The target was an NPCBM/NEW2 domain-containing protein from Streptomyces. Its site was a patch of β-strands and adjoining loops, where hydrophobic side chains lay among charged ones. The binder was a 125-residue nanobody, numbered here sequentially along the chain rather than by an antibody scheme.

Target sequence: MGSVDLRGRTYPQSVSLRVDRDTLPANDVEYSLGGSWKRFVATIGVSDDSPTGGSLTFELNGDNRILYMQQLSKGDPRELRFAVAGMQTLKLKVKFTRGEYYDNYSHGVWGDARLEK

Starting nanobody: QVQLVESGGGVVQPGRSLRLSCAASGSTSGESYEGWYRQAPGKQRELVASIIIGFGVINYADSVKGRFTISRDNSKNTMYLQMNSLKPEDTAVYYCYALELLELKPGRVDSYDYWGQGTQVTVSS

Predicted structure:
Amino acid sequence: MGSVDLRGRTYPQSVSLRVDRDTLPANDVEYSLGGSWKRFVATIGVSDDSPTGGSLTFELNGDNRILYMQQLSKGDPRELRFAVAGMQTLKLKVKFTRGEYYDNYSHGVWGDARLEK
Amino acid sequence: QVQLVESGGGVVQPGRSLRLSCAASGSTSGESYEGWYRQAPGKQRELVASIIIGFGVINYADSVKGRFTISRDNSKNTMYLQMNSLKPEDTAVYYCYALELLELKPGRVDSYDYWGQGTQVTVSS
Repeated sequence: MGSVDLRGRTYPQSVSLRVDRDTLPANDVEYSLGGSWKRFVATIGVSDDSPTGGSLTFELNGDNRILYMQQLSKGDPRELRFAVAGMQTLKLKVKFTRGEYYDNYSHGVWGDARLEK
Repeated sequence: QVQLVESGGGVVQPGRSLRLSCAASGSTSGESYEGWYRQAPGKQRELVASIIIGFGVINYADSVKGRFTISRDNSKNTMYLQMNSLKPEDTAVYYCYALELLELKPGRVDSYDYWGQGTQVTVSS
């Protein structure tokens, strides 16, 4: 976890997932919740220092089901506040949006990602 | 405010069938994720089956594939779990579950979950 900027705002405790057009077009991280948490909170977006001009697709999966999916471009972050009570696993996934041009690589960020009781 | 009420649980012999029902009231969203979870004594709650309303996308746990079928009657706002070829390992409290997405403002997405109170299924001789 580290500090990342989204639309000029700093998020000091972020999960940053790098994607690369040719070698890693999707990336994810999975957490074991154990049914112990009530809410997942994050601000998601394409990092300000990413070189791409395209969009990334963000997915939030709970217990191997898609709970939320959104395409975001740089400068267009979104705040998520999701109920996860009773869920065993949570997966944060980022991938290149199908059918778009990309220069290089990009970083999909789950800014200040945290679980709440 | 959504309320979920399960019914159809009971005690049955191995190899028999049960059909669980989950009636929903007060649902306000067309975008809903529904499913069944179960919890056996001493174990964690686990997903059994899920359905995405409107698209019919269905997922099953590996342990129940080919034996259980999830379905929905939209006119009755009721979800079903047909459980065939029941095994002692299927003994658990079964909970119906719904997740409602709410987009309060551009740039902010909230979700809320709802759980039923559970219905006991016991598979024994």

In the starting model, CDR3 residues G107, V109 and S111 paired backbone to backbone with target E79 and R81, much like an added strand. Binder Y37, L47, S50 and Y97 gathered around target R65. All structures and outcomes below were computational predictions, judged at the binding interface, and none was measured. Each round edited the best design so far, called the reference, and was compared with it.

Round 1 built the L101A+G107Q+S111Y variant from the starting design, and it was predicted to be the weaker binder. In the reference, L101 and S111 of CDR3 both rested against target F82, while G107 and S111 took part in the backbone pairing. The variant could not be placed reliably, so its contacts were unknown. Alanine may have removed useful packing, or tyrosine may have crowded the paired strand. The edits were dropped.

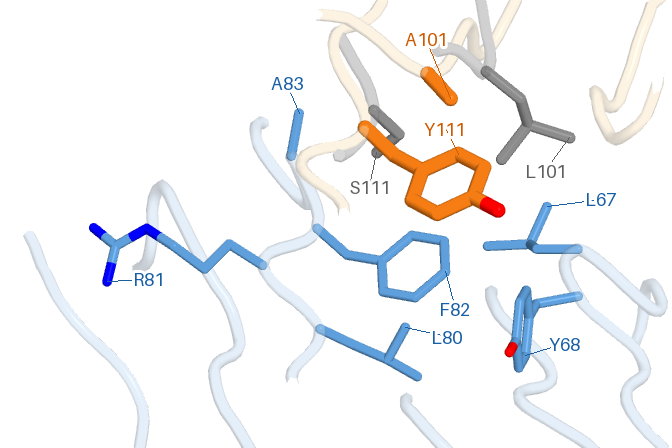
Binder edits S111Y and L101A near target Y68, R81 and F82, with old side chains in gray, new ones in orange and target residues in blue. The close-ups each come from a single predicted structure, whose polar contacts are dashed; some don't hold up in repeat predictions, and the text doesn't count them.

In round 2, L99V+D110I+S111T yielded a much looser predicted binder and was discarded. Within CDR3, L99 had leaned on target L67, D110 had grazed target R81, and S111 had hydrogen-bonded to the backbone of target R81 and A83. No dependable pose emerged. All three replacements branch at the β-carbon, and bulk so near the main chain may have fitted poorly.

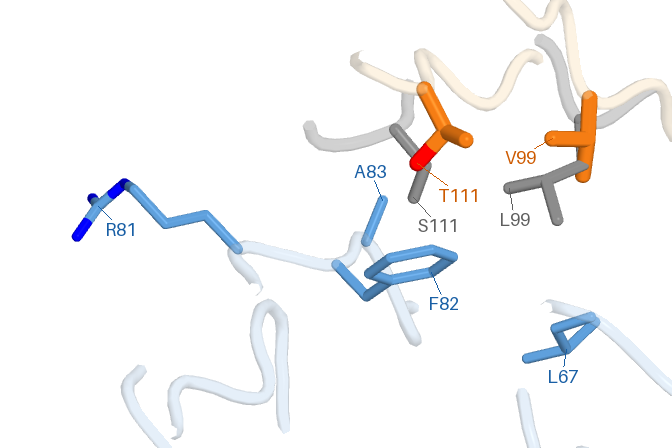
S111T and L99V, with the variant laid onto the reference pose, beside target L67, R81, F82 and A83.

Round 3, the binder with S50M+L101Y+R108W, was a far weaker computed hit than the reference. S50 in CDR2 had sat against target R65, and L101 and R108 in CDR3 against target F82 and E79, respectively. Every edit added bulk, so crowding was plausible, but the model was too uncertain to show it. The reference stood.

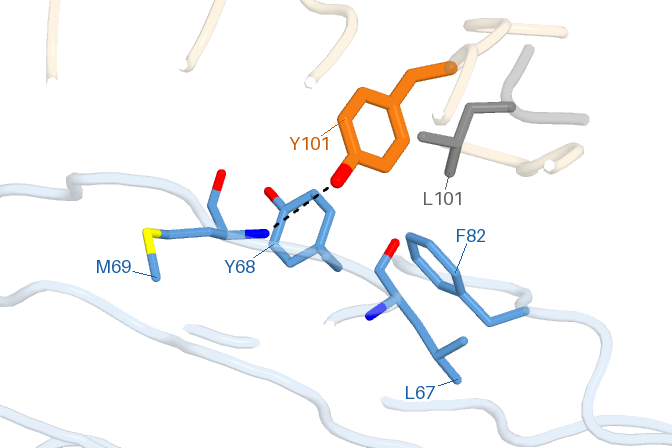
L101Y with target L67, Y68, M69 and F82.

In the round 4 variant, Y97R+L99E+D113E, the binder's modelled hold on the target was much weaker. These CDR3 positions had touched target R65, L67 and A83, in that order, and their new contacts could not be established. An arginine facing an arginine, and a carboxylate facing a leucine, were both likely liabilities. Nothing was kept.

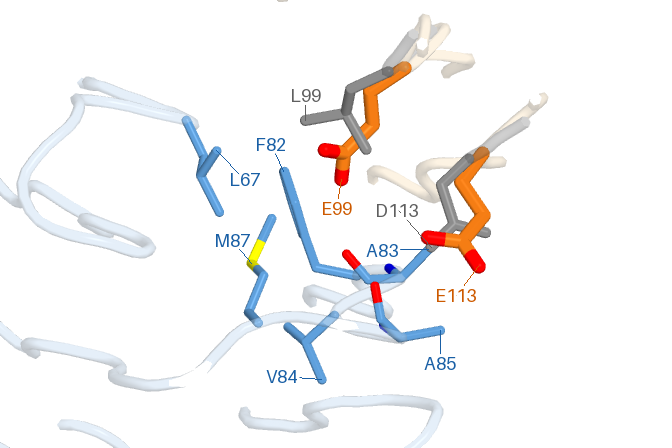
L99E and D113E near target L67, F82, A83 and M87.

Round 5's Y33T+G107Y+R108S+D110E was expected to weaken the complex and was set aside. Y33 in CDR1 had only brushed target R65 and I66. In CDR3, G107 and R108 had met target E79, and D110 had lain at the edge of target R81. Without a trustworthy pose for the variant, the contacts did not explain the loss.

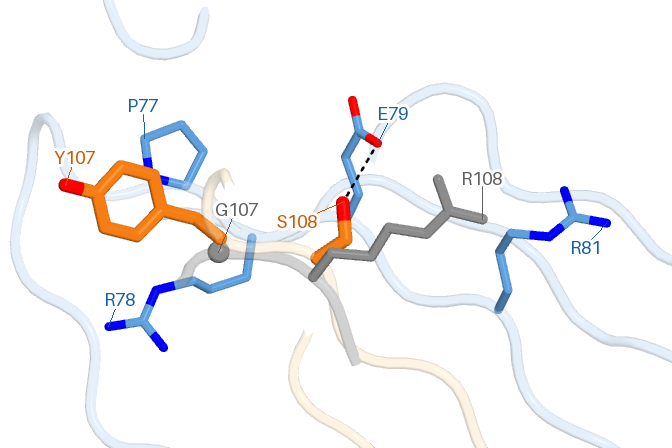
G107Y and R108S alongside target P77, R78, E79 and R81.

Round 6 built Y33T+I52Y+Y97E+D110E from the still unchanged reference, and it was predicted to be the stronger binder. Where Y97 had simply packed against target R65, E97 formed a salt bridge. T33 replaced a glancing contact with hydrogen bonds to target R65 and the I66 backbone, plus packing on target L67. In CDR2, I52 had lacked a steady partner, whereas Y52 lay on target I66 and Y68 and hydrogen-bonded to the target M69 backbone. E110 settled against target R81.

Elsewhere, binder V57 and N59 picked up target I66 and N64, while framework contacts with target D63 and Q88 were lost. Y33T and D110E had also appeared in round 5, so they did not guarantee a gain. The salt bridge and the new tyrosine were plausible contributors, though neither was isolated. This variant became the reference.

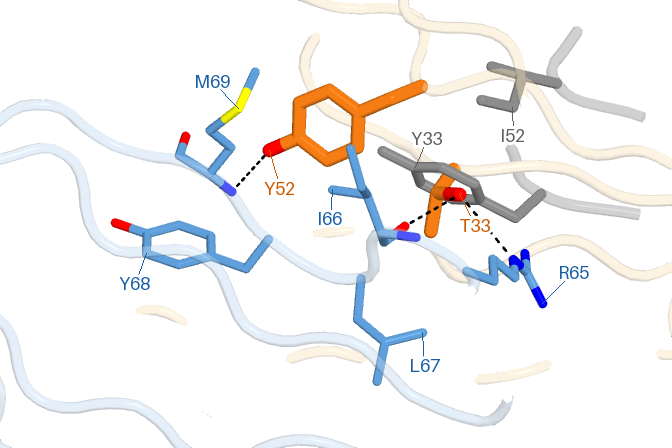
Y33T and I52Y with the target stretch from R65 to M69.

In round 7, G35W+L99I+R108Y, applied to the new reference, gave a looser binder in the prediction. W35 in CDR1 reached target R65 and L67, where glycine had hardly made contact, but binder T33 lost its hydrogen bonds to that arginine and binder S50 lost its packing there. I99 only skimmed target L67, which leucine had packed against, and Y108 kept the contact with target E79. The tryptophan may have displaced better interactions than it supplied. The edits were not retained.

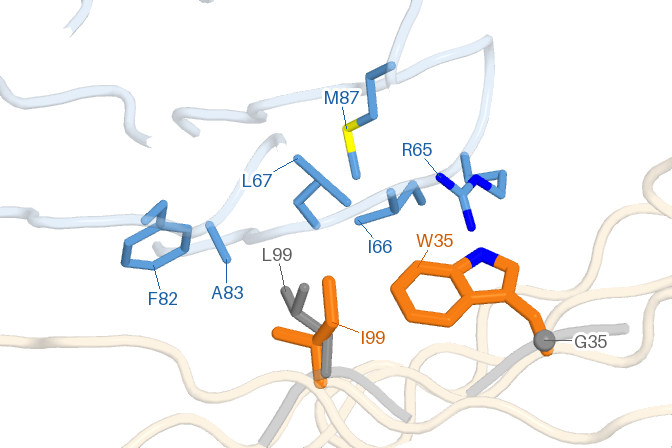
L99I and G35W near target R65, L67, A83 and M87.

The round 8 binder, with Y52F+G107Q+V109R+S111W, was a much weaker predicted hit and was dropped. V109 had nestled among target Y68, L80 and F82, a hydrophobic patch that would probably accept arginine poorly. Tryptophan at binder position 111 added bulk to the paired strand, Q107 replaced a glycine bonded to target E79, and F52 lacked the hydroxyl that presumably bonded to target M69. These remained inferences, since the variant found no reliable placement.

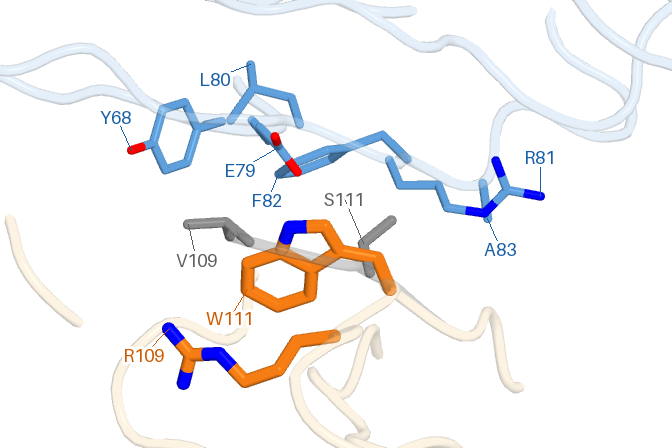
S111W and V109R, with the variant superimposed on the reference pose, near target Y68, L80, R81 and F82.

With E34K+G35R+L101I in round 9, the computed hold on the target was far weaker. E34 and G35 in CDR1 had lightly touched target R65, whereas K34 and R35 had no steady partner. Binder T33 and Y37 also lost their hydrogen bonds to that arginine. I101 kept target F82 and added target Y68, so the likelier problem was positive charge introduced beside a positive target residue. The reference stayed.

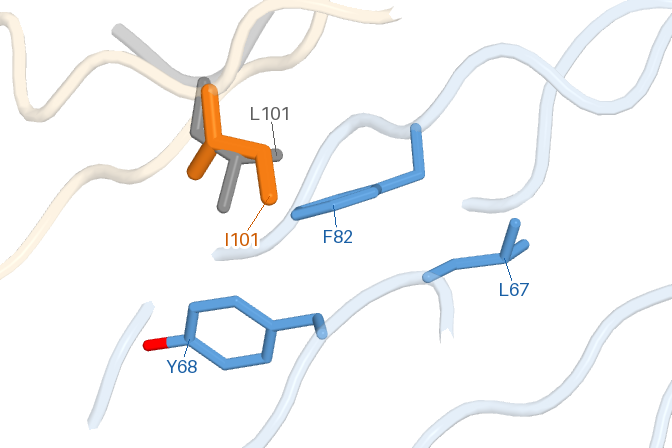
L101I beside target L67, Y68 and F82.

Round 10's T33K+G35K+D113T was expected to weaken the complex greatly. T33 had hydrogen-bonded to target R65 and I66, while G35 and D113 had made only marginal contact with target R65 and A83, respectively. The variant's pose was unresolved, but the result again fitted repulsion between a more positive CDR1 and target R65. It was not carried forward.

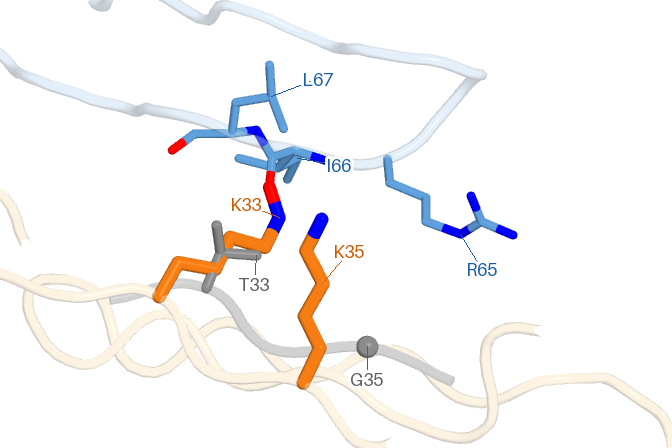
T33K and G35K near target R65, I66 and L67.

For round 11, the V57I+L99Q+G107R variant was built from the reference and was modelled as the stronger binder. R107 kept glycine's backbone bond to target E79, added a salt bridge with target D76, and lay against target R7, P77 and R78. Those gains may have offset the nearness of the two target arginines. I57 in CDR2 extended its packing from target I66 to M69, and Q99 traded contact with target L67 for a hydrogen bond to the target A83 backbone. Binder L101 gained target Y68, while binder T33 lost its backbone bond to target R65. All three edits entered the reference, with the credit undivided.

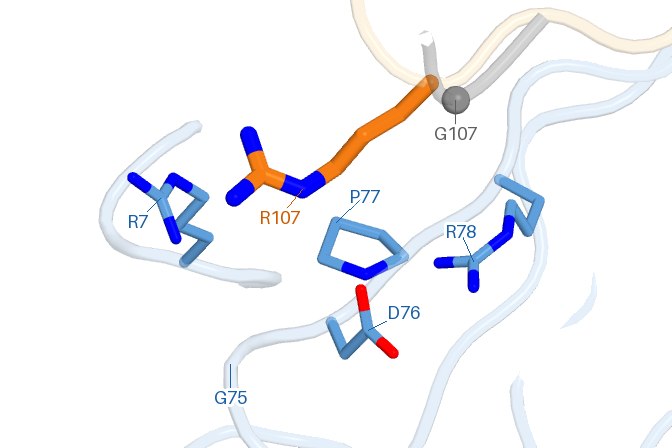
G107R among target R7, D76, P77 and R78.

In round 12, E31I+S32N+E34M yielded a tighter predicted binder. All three edits lay in CDR1. S32 had scarcely reached target L67, and the longer N32 hydrogen-bonded to its backbone. Position 31 still had no steady contact, and position 34 still only grazed target R65. The new bond offered the simplest explanation, though removing two glutamates could have mattered in ways the contacts did not show. The variant became the reference.

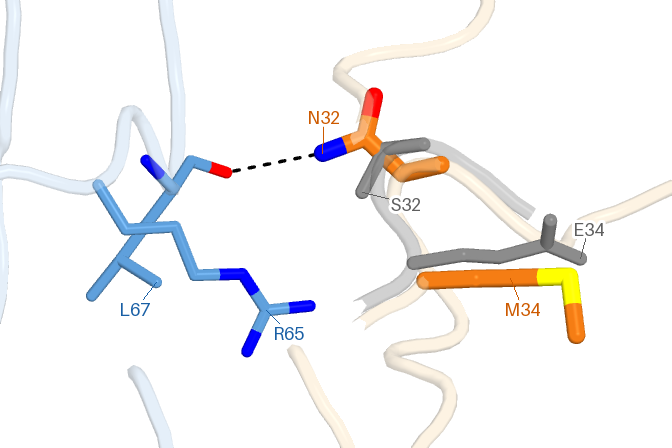
S32N and E34M with target R65 and L67.

Round 13, the binder with G30S+E97Y+R107Y+R108S, was a far weaker modelled hit. Y97 still touched and hydrogen-bonded to target R65, but the salt bridge was gone. Y107 kept the backbone pairing and target R78, yet lost the bridge to target D76 and the packing on target R7 and P77. S108 barely reached target E79, and position 30 stayed off the interface. Binder T33 and N59 also lost hydrogen bonds. The result suggested that aromatic contact was a poor substitute for the charge pairs, and the reference stood.

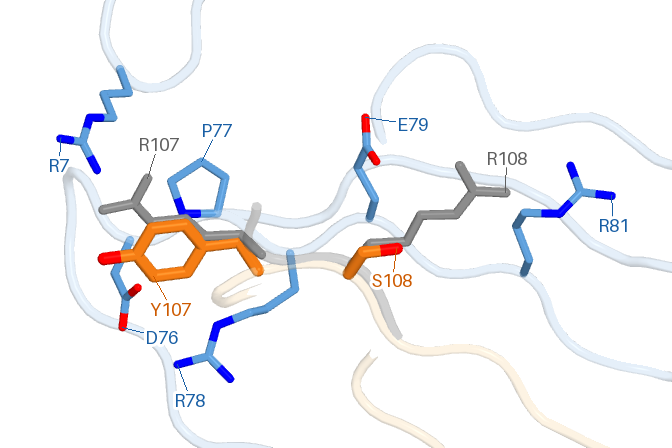
R107Y and R108S near target R7, D76, R78 and E79.

In round 14's S50W+L101F+R108D variant, the predicted hold was much weaker. W50 added target I66 to its contact with target R65, but binder N32 and N59 lost their bonds to the target backbone nearby, perhaps pushed away by the large ring. F101 met target Y68 and F82, as leucine had. D108 gave up packing on target E79 and exchanged a like-charge neighbour, target R81, for another, E79 itself. The edits were discarded.

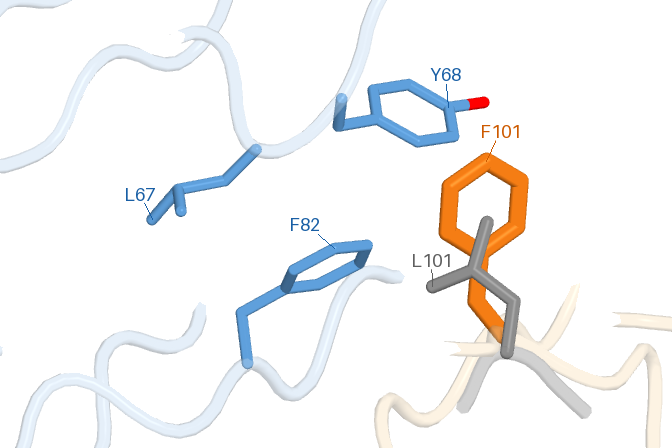
L101F next to target L67, Y68 and F82.

In round 15, S50N+Y52F+V109I+E110Y was expected to weaken the complex substantially. F52 lost tyrosine's hydrogen bond to the target M69 backbone, and both F52 and I109 lost contact with target Y68. N50 and Y110 kept their respective partners, target R65 and R81. Binder R108 gained a salt bridge with target E79, while binder R107 slipped off target P77. Even conservative swaps seemed able to disturb the fit around target Y68, and the reference was kept.

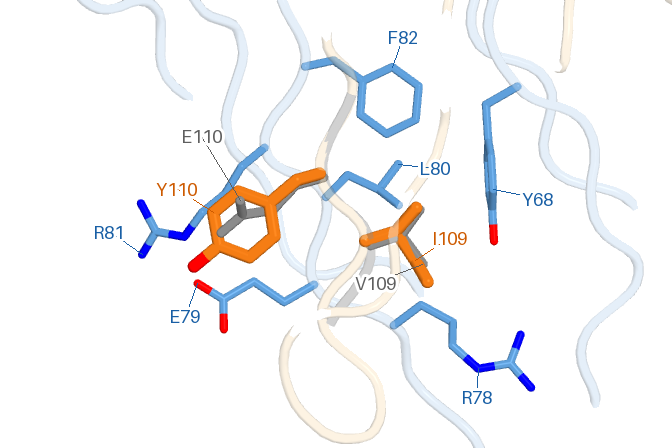
V109I and E110Y with target Y68, L80, R81 and F82.

The best design overall was the round 12 variant, Y33T+I52Y+Y97E+D110E followed by V57I+L99Q+G107R and E31I+S32N+E34M. It was predicted to bind far better than the start, with a confidently modelled interface.

Final nanobody: QVQLVESGGGVVQPGRSLRLSCAASGSTSGINTMGWYRQAPGKQRELVASIYIGFGIINYADSVKGRFTISRDNSKNTMYLQMNSLKPEDTAVYYCEAQELLELKPRRVESYDYWGQGTQVTVSS

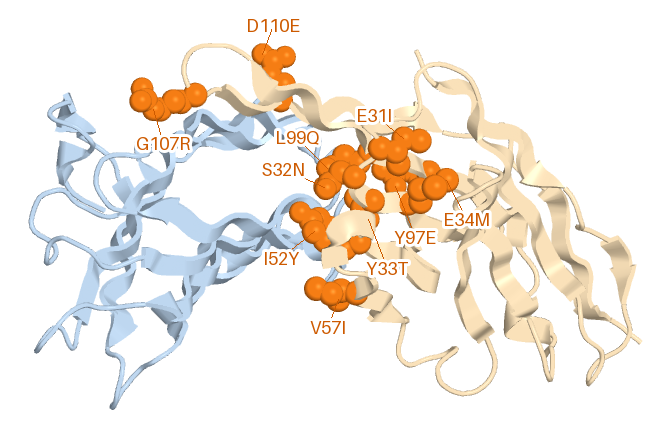
The whole final complex, with the target in pale blue, the binder in pale orange and side chains that differ from the start as orange spheres.

The predictions favored a binder that paired its CDR3 backbone with target E79 and R81 through positions 107, 109 and 111. Along that strand they favored arginine at 107 to reach target D76, a compact valine at 109 against target Y68, L80 and F82, and a small serine at 111, with binder L101 covering the same aromatic patch. Around target R65, they favored an acid at binder position 97 and hydrogen-bonding partners at 33 and 37. The adjoining target backbone suited binder N32, N59 and Y52, whose ring joined binder I57 on target I66.

Because edits always came in groups, these preferences were inferred from combinations. The predictions disfavored designs with positive charge at binder positions 33 to 35 or 97, larger side chains at 35, 50, 109 or 111, removal of the hydroxyl at 52, or loss of the salt bridges at 97 and 107.